# Designing a nanobody against the YjdM C-terminal domain-containing protein

The target is the bacterial protein YjdM C-terminal domain-containing protein, and the binder is a nanobody. Residues are numbered sequentially along each chain.

Target sequence: MSVLMIYKERACAPHMRQERNDVTDEIIVKDSNGARLADGDDVTLIKDLKVKGTSETLKRGTLVRNIRLTDAPGEIECSTKQVKGLVLKTEFLKKA

Starting nanobody: QVQLQESGGGLVQAGGSLRLSCAASGRTDDIIAMGWFRQAPGKEREFVAAIYWMVGYTKYVDSVKGRFTISRDNSKNTVYLEMNSLKPEDTAVYYCGARTELYPGRPGYGKYDYWGQGTQVTVSS

Structure prediction before any mutation:
């Protein structure tokens, strides 16, 4: 049963990647060290970051709590006391 | 709560341009991001563009990149969608959305709390 189903999907798509039949469309978000990030994780900054659109600078080592993943693999959403709705690049983050 | 009103839709020839506006009122200080969605007859509502309110970070669906620009005017609580190089396939009712929370489960640009009534955009050949 399962073998026939797998074979049928491969046979129906000479270019198998056309429909993306498996679940590998899941986006994996990783911190600067390659550690996987998930909703609700806490992270720290590995460098000072100036927050565009504000006068705020987030210092290296600042803890940012309760992050949210987006549909884009290089970023996360979060909020600080100063900035509601901030997007940070994961290359500047380390999982806490 | 938040109320949203779209404007700026209309009939335009292919290759033309339109600018949509969405004015927010009510408890607008809770807004984290605003966005544009569209729905063609018989199709599901699809994401077009979003902007994070405080920092101005923008996101777009691939099919409109380079043609559409989302922007905001915080002093008027208004978001805009500049649509250039319009194609017949851009024909749809365009809805403005606002979100006031960060949702788990990768809502990204797809889960919004408040919606406007929509404005029709029709692109003819």
């Amino acid at each position: 049963m399962s073998v026939l189903m797998i074979y049928k999907e491969r046979a129906c798509a000479p270019h198998m990647r056309q429909e993306r039949n498996d679940v590998t469309d899941e986006i994996i978000v990783k911190d600067s060290n390659g550690a996987r990030l998930a909703d609700g994780d806490d992270v720290t900054l590995i460098k000072d970051l100036k927050v565009k659109g504000t006068s705020e600078t987030l210092k290296r080592g600042t803890l940012v709590r309760n992050i949210r993943l987006t549909d884009a693999p290089g970023e996360i959403e979060c909020s600080t006391k100063q900035v509601k709705g901030l997007v940070l690049k994961t290359e500047f983050l380390k999982k806490a | 709560q938040v109320q949203l009103q779209e404007s700026g839709g209309g009939l335009v020839q292919a290759g033309g341009s339109l600018r949509l506006s969405c004015a927010a009122s009510g408890r607008t200080d809770d807004i984290i991001a605003m966005g544009w969605f569209r729905q063609a007859p018989g199709k599901e509502r699809e994401f077009v563009a979003a902007i994070y309110w405080m920092v101005g970070y923008t996101k777009y669906v691939d099919s409109v990149k380079g043609r559409f620009t989302i922007s905001r005017d915080n002093s008027k609580n208004t978001v805009y969608l500049e649509m250039n190089s319009l194609k017949p396939e851009d024909t749809a009712v365009y809805y403005c959305g606002a979100r006031t929370e960060l949702y788990p489960g990768r809502p990204g640009y797809g889960k919004y709390d408040y919606w406007g009534q929509g404005t029709q955009v029709t692109v003819s050949s």

Everything below is computed, not measured: the structures are models, and each change in binding reflects how favorably a structure prediction model rates that variant's interface.

## 1. Tyr52, Tyr57 and Leu102

The template, meaning the best design so far, is the starting nanobody. In CDR2, Tyr52 hydrogen-bonds to target Glu77 and packs on Glu77, Gly85 and Val87, while Tyr57 hydrogen-bonds to Glu75 and packs on Glu75 and Val87. In CDR3, Leu102 packs on Glu77 and Cys78. What is the net effect on binding when the template takes p.Tyr52Arg, p.Tyr57Arg and p.Leu102Phe?

Prediction: a large net loss in binding. The model finds no pose it trusts, so the new contacts can't be read. Arginine suits the glutamates by charge but lacks tyrosine's aromatic ring, which may be what the surface around Val87 misses. The template stays as it was.

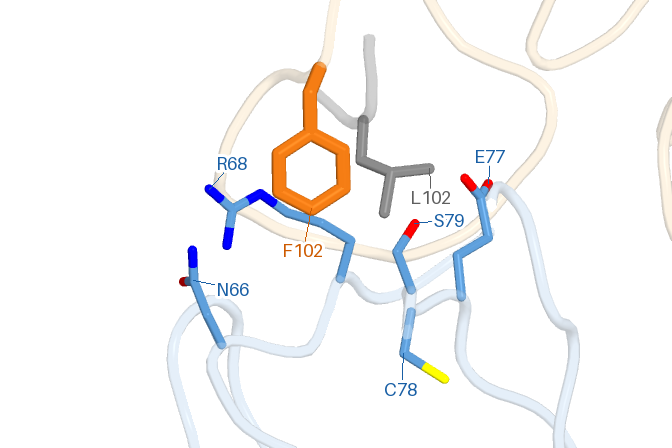
Close-up of p.Leu102Phe laid onto the earlier pose, with the old side chain gray, the new one orange and target residues, including Arg68, Glu77 and Cys78, blue. Each close-up shows one of several predicted models, with close polar atoms joined by dashes; the text follows the consensus of the predictions, so the two can differ.

## 2. Leu102 and Pro104

This design pairs p.Leu102Phe with p.Pro104Gly. Both residues sit in CDR3: Leu102 packs on target Glu77 and Cys78, Pro104 on Asp39 and Arg68. Would the nanobody bind better or worse with both mutations?

Prediction: worse. The binder shifts, and neither Phe102 nor Gly104 keeps a steady contact. The neighboring Gly105 and Arg106 also lose their hydrogen bonds, to Asp39 and to the backbone of Ile27. Glycine has no side chain to pack with, which probably contributes. The template is unchanged.

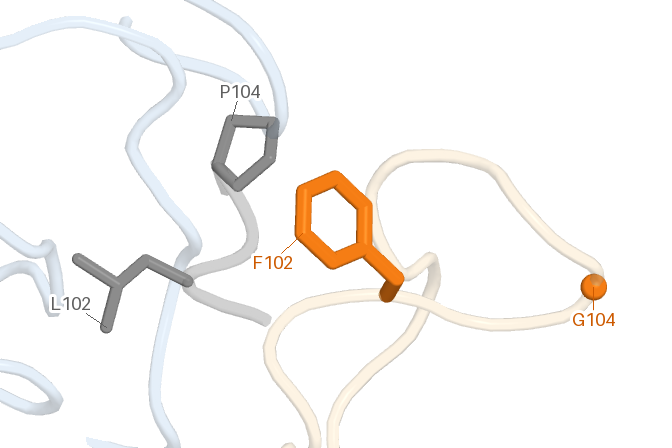
Close-up of p.Leu102Phe and p.Pro104Gly, with the old binder laid onto the new pose and no target residue close enough to be drawn.

## 3. Tyr52, Gly105 and Arg106

Here p.Tyr52Trp alters the CDR2 residue that contacts target Glu77, Gly85 and Val87. In CDR3, p.Gly105Thr changes a residue whose backbone hydrogen-bonds to Asp39, and p.Arg106Leu one whose side chain bonds to the backbone of Ile27 and packs on Ile27 and Leu69. Hypothetically, would this trio make the nanobody better or worse at binding the target?

Prediction: worse. Trp52 keeps all of Tyr52's contacts, and Thr105 adds side-chain hydrogen bonds to Asp39 and the backbone of Leu69. Leu106 holds nothing steadily; its side chain cannot hydrogen-bond, a possible but unproven reason for the loss. The template stands.

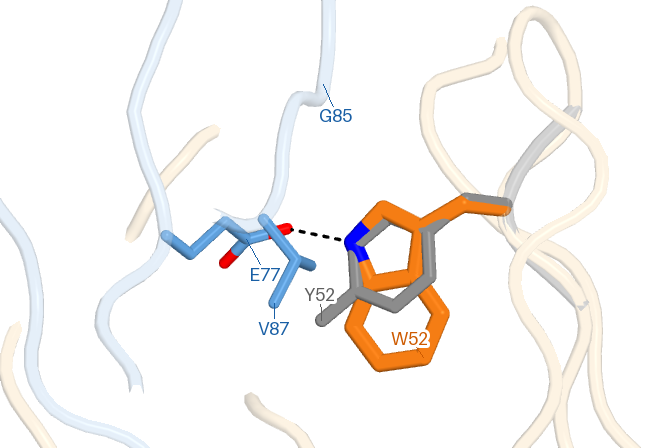
Close-up of p.Tyr52Trp, with the old binder laid onto the new pose and target Glu77, Gly85 and Val87 drawn.

## 4. Asp29 and Gly110

In CDR1, p.Asp29Arg reverses the charge of a residue whose backbone hydrogen-bonds to target Lys84. In CDR3, p.Gly110Leu adds a side chain where there is no steady target contact. With these two mutations, does binding to the target go down?

Prediction: no, it goes up instead. Arg29 keeps the backbone bond, which does not depend on the side chain, and Leu110 only grazes Tyr7. The pose shifts: Leu102's backbone gains a hydrogen bond to Arg68, while Arg106 loses its contacts with Ile27 and Tyr109 its packing on Asp71. These contacts don't clearly explain the gain, nor say which mutation matters. Both are carried forward in the new template.

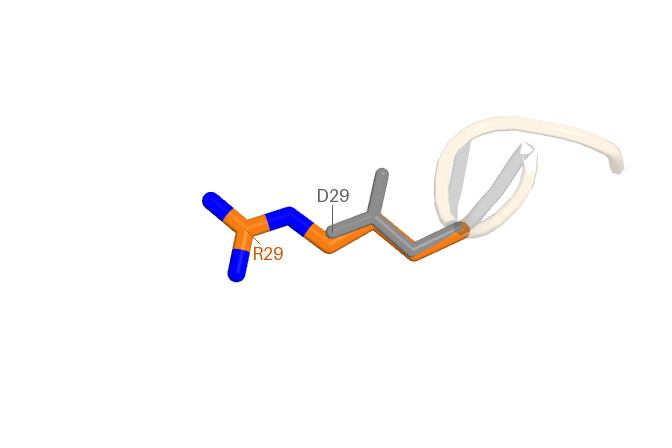
Close-up of p.Asp29Arg, with the old binder laid onto the new pose and no target residue close enough to be drawn.

## 5. Tyr103, Pro107 and Tyr114

All three mutations fall in CDR3: p.Tyr103Phe, p.Pro107Asn and p.Tyr114Met. Tyr103 only brushes target Arg68; the other two make no steady contact. Good idea or bad idea for binding?

Prediction: bad idea; binding drops a long way. The mutated positions touch the target much as before, but the pose moves, costing Leu102 its backbone bond to Arg68 and Pro104 its packing on Asp39. The damage therefore looks indirect, and the contacts don't reveal which mutation causes it. The template remains.

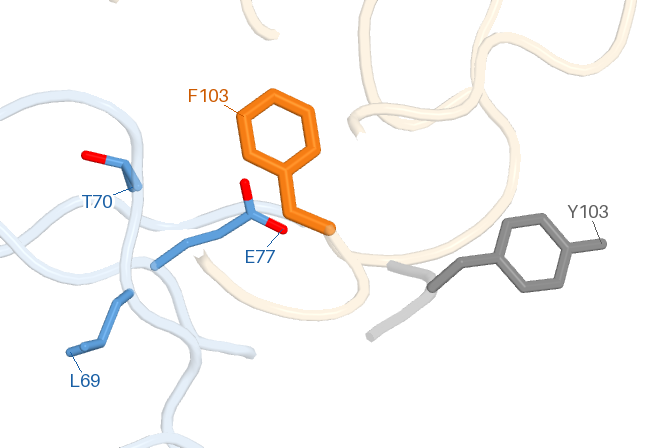
Close-up of p.Tyr103Phe, with the old binder laid onto the new pose and target Leu69, Thr70 and Glu77 drawn.

## 6. Tyr57, Tyr103 and Tyr112

In CDR2, p.Tyr57Arg replaces a residue that hydrogen-bonds to target Glu75 and packs on Val87. In CDR3, p.Tyr103Trp changes a residue lying loosely near Arg68, and p.Tyr112Trp one without steady contact. What is the net effect on binding?

Prediction: a large net loss. The model doesn't settle on a reliable pose. Arg57 could attract Glu75, but it cannot replace an aromatic ring beside Val87, a plausible part of the problem. The template is kept.

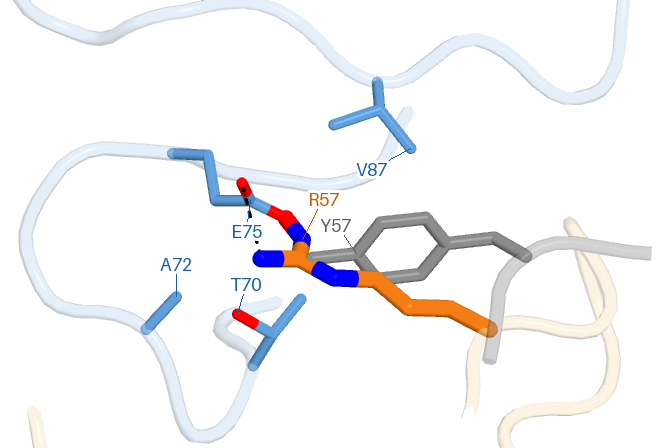
Close-up of p.Tyr57Arg, with target Thr70, Ala72, Glu75 and Val87 drawn.

## 7. Ile32 and Tyr103

In CDR1, p.Ile32Leu changes a residue that packs on target Lys84. In CDR3, p.Tyr103Arg alters the one grazing Arg68. Would the nanobody bind better or worse?

Prediction: neither; it should be similar. Leu32 still packs on Lys84, as expected from a side chain of similar size and greasiness, and Arg103 stays loosely near Arg68. Elsewhere, Lys59 gains a hydrogen bond to Thr70 and Lys111 one to the backbone of Leu69, while Arg29 and Met54 lose contacts with Lys84. With no gain, the template doesn't change.

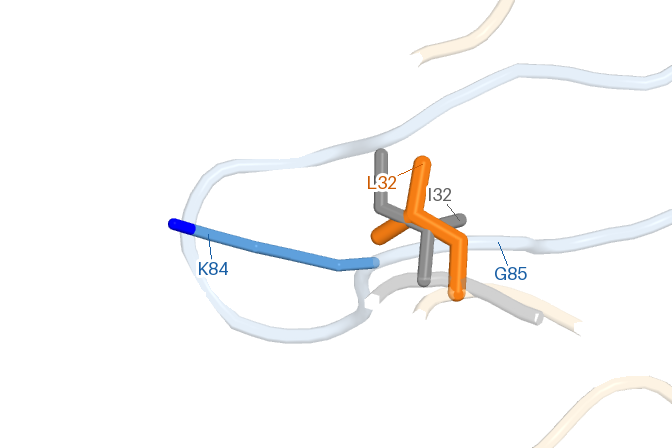
Close-up of p.Ile32Leu, with target Lys84 and Gly85 drawn.

## 8. Leu102, Pro104 and Tyr109

This CDR3 trio is p.Leu102Ile, p.Pro104Leu and p.Tyr109Leu. Leu102 packs on target Glu77 and Cys78 and its backbone bonds to Arg68; Pro104 packs on Asp39 and Arg68; Tyr109 has no steady contact. Hypothetically, would the trio leave this nanobody worse at binding the target, or better?

Prediction: much worse. Ile102 packs only on Glu77 and loses the backbone bond, Leu104 keeps Arg68 but not Asp39, and Gly105 loses its bond to Asp39. Isoleucine and leucine are equally greasy but differently shaped, so fit may matter here. The template stays.

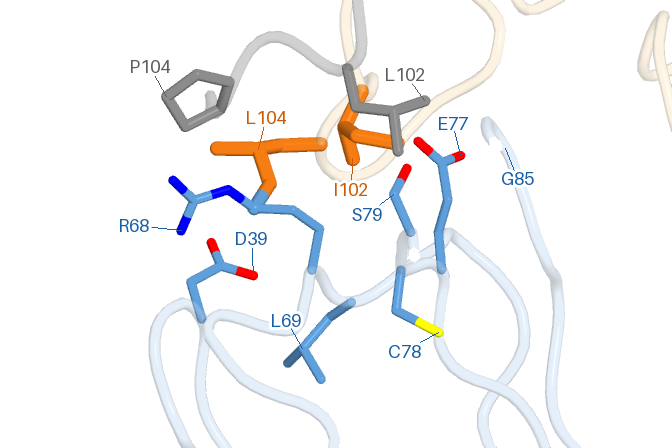
Close-up of p.Leu102Ile and p.Pro104Leu, with target residues including Asp39, Arg68, Glu77 and Cys78 drawn.

## 9. Leu102 and Pro104

Now the pair is p.Leu102Phe and p.Pro104Thr, at the CDR3 positions that meet target Glu77 and Cys78, and Asp39 and Arg68. Leu102 also has its backbone bond to Arg68. Is binding going down?

Prediction: yes, by a lot. Phe102 packs on Arg68, Glu77 and Cys78 but loses the backbone bond, and Thr104 touches only Asp39. Arg29 and Gly105 lose their backbone bonds too. Phenylalanine's extra bulk may disturb the loop, though Thr104 could equally be responsible. The template is untouched.

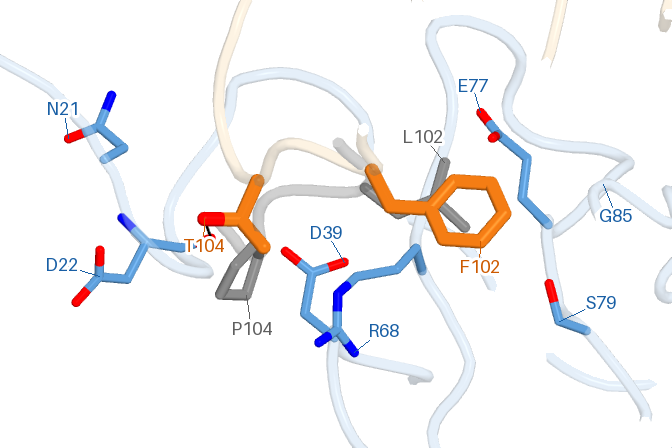
Close-up of p.Leu102Phe and p.Pro104Thr, with target residues including Asp39, Arg68 and Glu77 drawn.

## 10. Met54 and Arg99

In CDR2, p.Met54Arg replaces a residue packed on target Val83 and Lys84. In CDR3, p.Arg99Lys changes one that forms a salt bridge with Glu77. Good idea or bad idea?

Prediction: bad idea; binding drops. Lys99 keeps the salt bridge, and Lys111 adds one to Glu77 plus a hydrogen bond to the backbone of Leu69. Arg54, however, has only loose contacts, and its positive charge probably sits poorly near Lys84. Arg29's backbone bond and Tyr52's packing on Gly85 also go. The template holds.

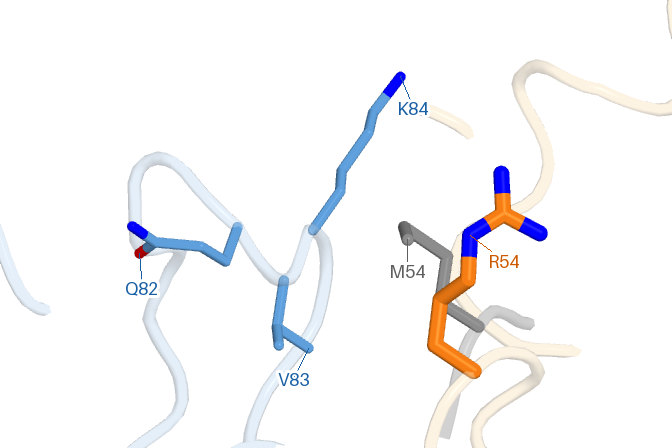
Close-up of p.Met54Arg, with target Gln82, Val83 and Lys84 drawn.

## 11. Leu102 and Asp113

Both mutations are in CDR3: p.Leu102Ile, where leucine packs on target Glu77 and Cys78 and its backbone bonds to Arg68, and p.Asp113Gly, where there is no steady contact. What is the net effect on binding?

Prediction: a large net loss. Ile102 packs on Arg68, Glu77 and Cys78, yet the backbone bond is gone, as is Pro104's packing on Asp39. The altered side-chain shape at 102 may contribute, but glycine at 113 could also loosen the loop. The template is retained.

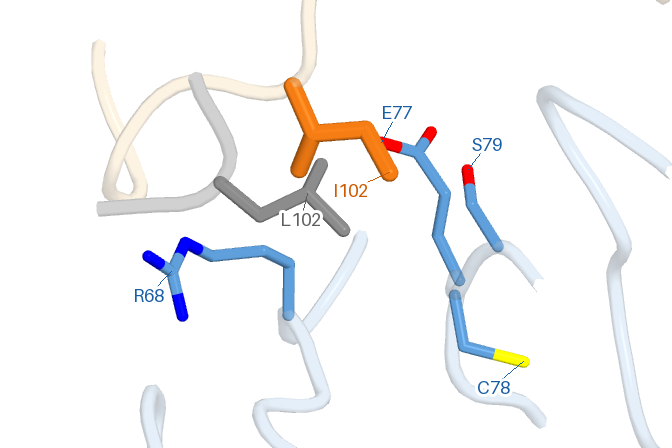
Close-up of p.Leu102Ile, with target Arg68, Glu77, Cys78 and Ser79 drawn.

## 12. Ile32 and Tyr52

In CDR1, p.Ile32His replaces a residue packed on target Lys84. In CDR2, p.Tyr52Met replaces the one that hydrogen-bonds to Glu77 and packs on Glu77, Gly85 and Val87. Better or worse?

Prediction: much worse. No dependable pose emerges. Methionine is greasy but has neither tyrosine's ring nor its hydroxyl, a likely handicap beside Glu77; histidine's share can't be separated. The template carries on.

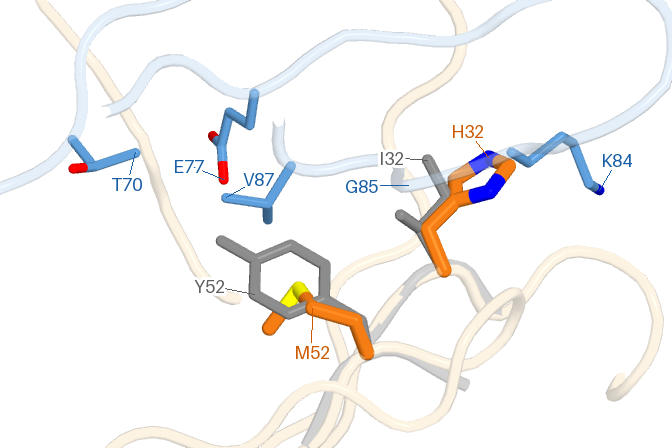
Close-up of p.Tyr52Met and p.Ile32His laid onto the earlier pose, with target residues including Glu77, Lys84 and Val87 drawn.

## 13. Pro104 and Tyr114

Within CDR3, p.Pro104Tyr enlarges a residue packed on target Asp39 and Arg68, and p.Tyr114Arg changes one without steady contact. Hypothetically, does this make the nanobody better or worse at binding?

Prediction: much worse. Tyr104 still packs on Arg68 but not Asp39, and Leu102 loses its backbone bond to Arg68. Tyrosine may simply be too large for proline's place, though Arg114 isn't ruled out. The template stays put.

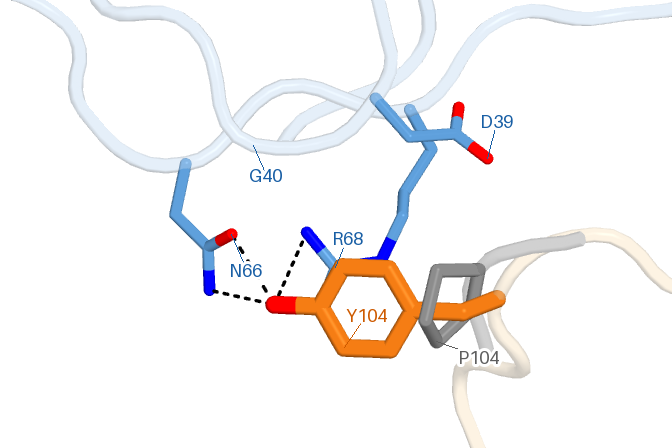
Close-up of p.Pro104Tyr, with target Asp39, Gly40, Asn66 and Arg68 drawn.

## 14. Pro104, Pro107 and Leu110

Three CDR3 mutations combine: p.Pro104His, where proline packs on target Asp39 and Arg68; p.Pro107Ser, with no steady contact; and p.Leu110Trp, where leucine grazes Tyr7. Does binding go down?

Prediction: yes, it goes down. His104 only brushes Arg68, and Trp110 finds no steady contact. Leu102 packs on Arg68 but loses its backbone bond there, while Tyr103's backbone gains one to Glu77. Polar histidine may be a poor stand-in for compact, greasy proline. The template survives.

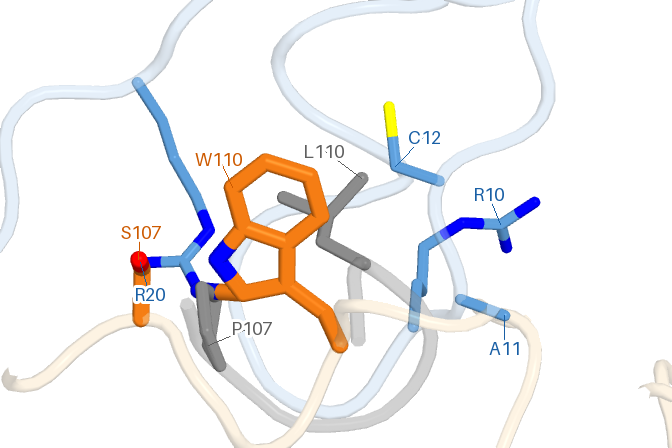
Close-up of p.Leu110Trp and p.Pro107Ser, with the old binder laid onto the new pose and target Arg10, Ala11, Cys12 and Arg20 drawn.

## 15. Tyr57, Tyr103 and Tyr112

In CDR2, p.Tyr57Asn changes the residue that hydrogen-bonds to target Glu75 and packs on Val87. In CDR3, p.Tyr103Thr alters a loose neighbor of Arg68, and p.Tyr112Lys a residue without steady contact. Good idea or bad idea?

Prediction: bad idea; binding drops sharply, with no trustworthy pose. Asparagine can hydrogen-bond but is small and not aromatic, so it probably can't cover Val87 as tyrosine does. The template is still the one to build on.

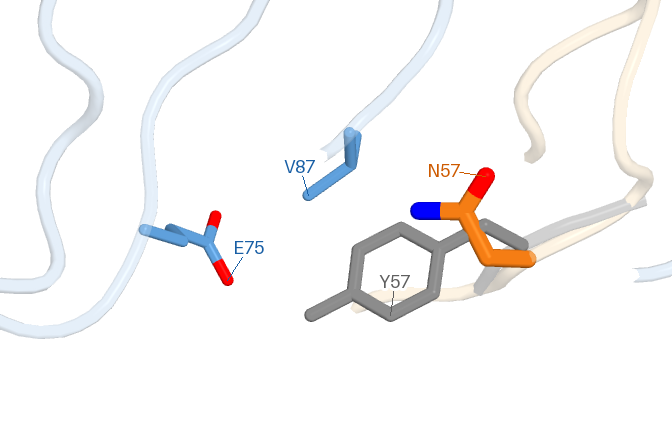
Close-up of p.Tyr57Asn laid onto the earlier pose, with target Glu75 and Val87 drawn.

## 16. Met54, Val55 and Thr100

In CDR2, p.Met54Ile changes a residue packed on target Val83 and Lys84, and p.Val55Thr one in loose contact with several residues from Val51 to Leu86. In CDR3, p.Thr100Val alters one without steady contact. What is the net effect?

Prediction: a net gain in binding. Ile54 keeps the packing on Val83 and Lys84, fitting a spot that accepts greasy side chains. Thr55 remains loose, and Val100 grazes Lys84. Asp30's backbone now bonds to Lys84 in place of Arg29's, and Lys111 gains a hydrogen bond to the backbone of Leu69. The credit can't be divided, so all three mutations enter the new template.

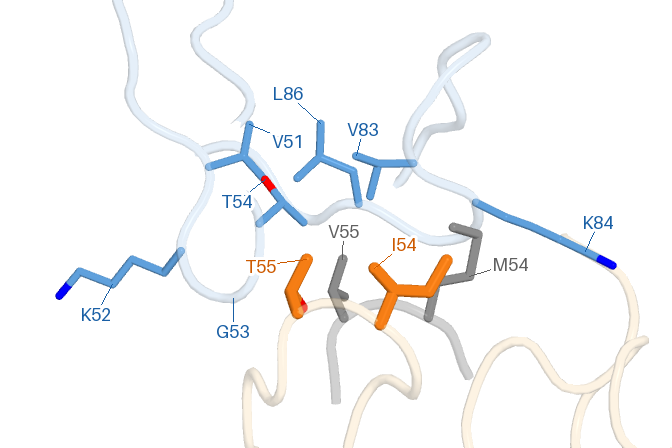
Close-up of p.Val55Thr and p.Met54Ile, with target residues including Val51, Lys52, Val83 and Lys84 drawn.

## 17. Ile54 and Lys111

In CDR2, p.Ile54Pro replaces the residue packed on target Val83 and Lys84. In CDR3, p.Lys111Ala removes a side chain that hydrogen-bonds to the backbone of Leu69. Would binding be better or worse?

Prediction: much worse, and the model offers no pose to rely on. Alanine cannot make lysine's hydrogen bond, and proline restricts the backbone; either could hurt. The template keeps Ile54 and Lys111.

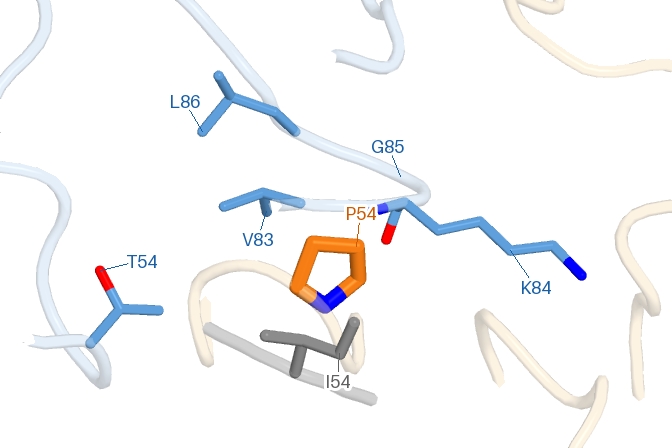
Close-up of p.Ile54Pro laid onto the earlier pose, with target residues including Val83, Lys84 and Leu86 drawn.

## 18. Pro104 and Leu110

Both mutations are in CDR3: p.Pro104Gly, where proline packs on target Asp39 and Arg68, and p.Leu110Val, where leucine has no steady contact. Hypothetically, would this pair make the nanobody worse at binding the target or better?

Prediction: much worse. Gly104 only skims Arg68, consistent with its missing side chain. Val110 makes loose contacts around Met5, Tyr7, Lys8 and Arg68, but Lys111 loses its bond to the backbone of Leu69. The template is not replaced.

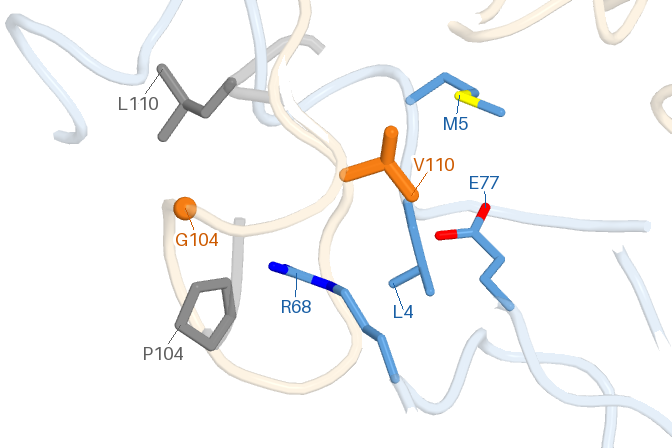
Close-up of p.Leu110Val and p.Pro104Gly, with the old binder laid onto the new pose and target Leu4, Met5, Arg68 and Glu77 drawn.

## The best design and what this target wants

The best design carries p.Asp29Arg, p.Met54Ile, p.Val55Thr, p.Thr100Val and p.Gly110Leu. It is predicted to bind far better than the starting nanobody, with moderate confidence in its interface.

Final nanobody: QVQLQESGGGLVQAGGSLRLSCAASGRTRDIIAMGWFRQAPGKEREFVAAIYWITGYTKYVDSVKGRFTISRDNSKNTVYLEMNSLKPEDTAVYYCGARVELYPGRPGYLKYDYWGQGTQVTVSS

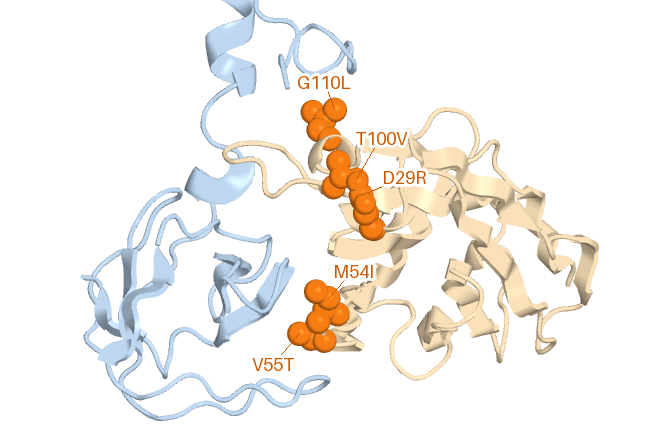
The whole final complex, with the target pale blue, the binder pale orange and the side chains that differ from the start as orange spheres.

The predictions favor tyrosine at 52 and 57, where ring and hydroxyl together serve target Glu75, Glu77 and Val87. Arginine or asparagine at 57, and arginine or methionine at 52, appear only in designs that lose badly. Tryptophan at 52 keeps the contacts, but its own effect is unresolved.

Positive charge suits the acidic patch: Lys59 bridges to Asp71 and Glu75, and Arg99 to Glu77. Near Lys84, greasy side chains look safer, with isoleucine at 32 and 54; arginine or proline at 54 is best avoided.

In CDR3, keep Leu102 and Pro104. Every design that changes either is predicted to bind worse, and no replacement at 104 keeps steady packing on both Asp39 and Arg68. Partner mutations leave some doubt about each substitution. Lys111, bonded to the backbone of Leu69, also seems worth keeping.

Finally, CDR3 residues that hardly touch the target are not automatically free to change: several designs altering them lose binding, perhaps by shifting the loop.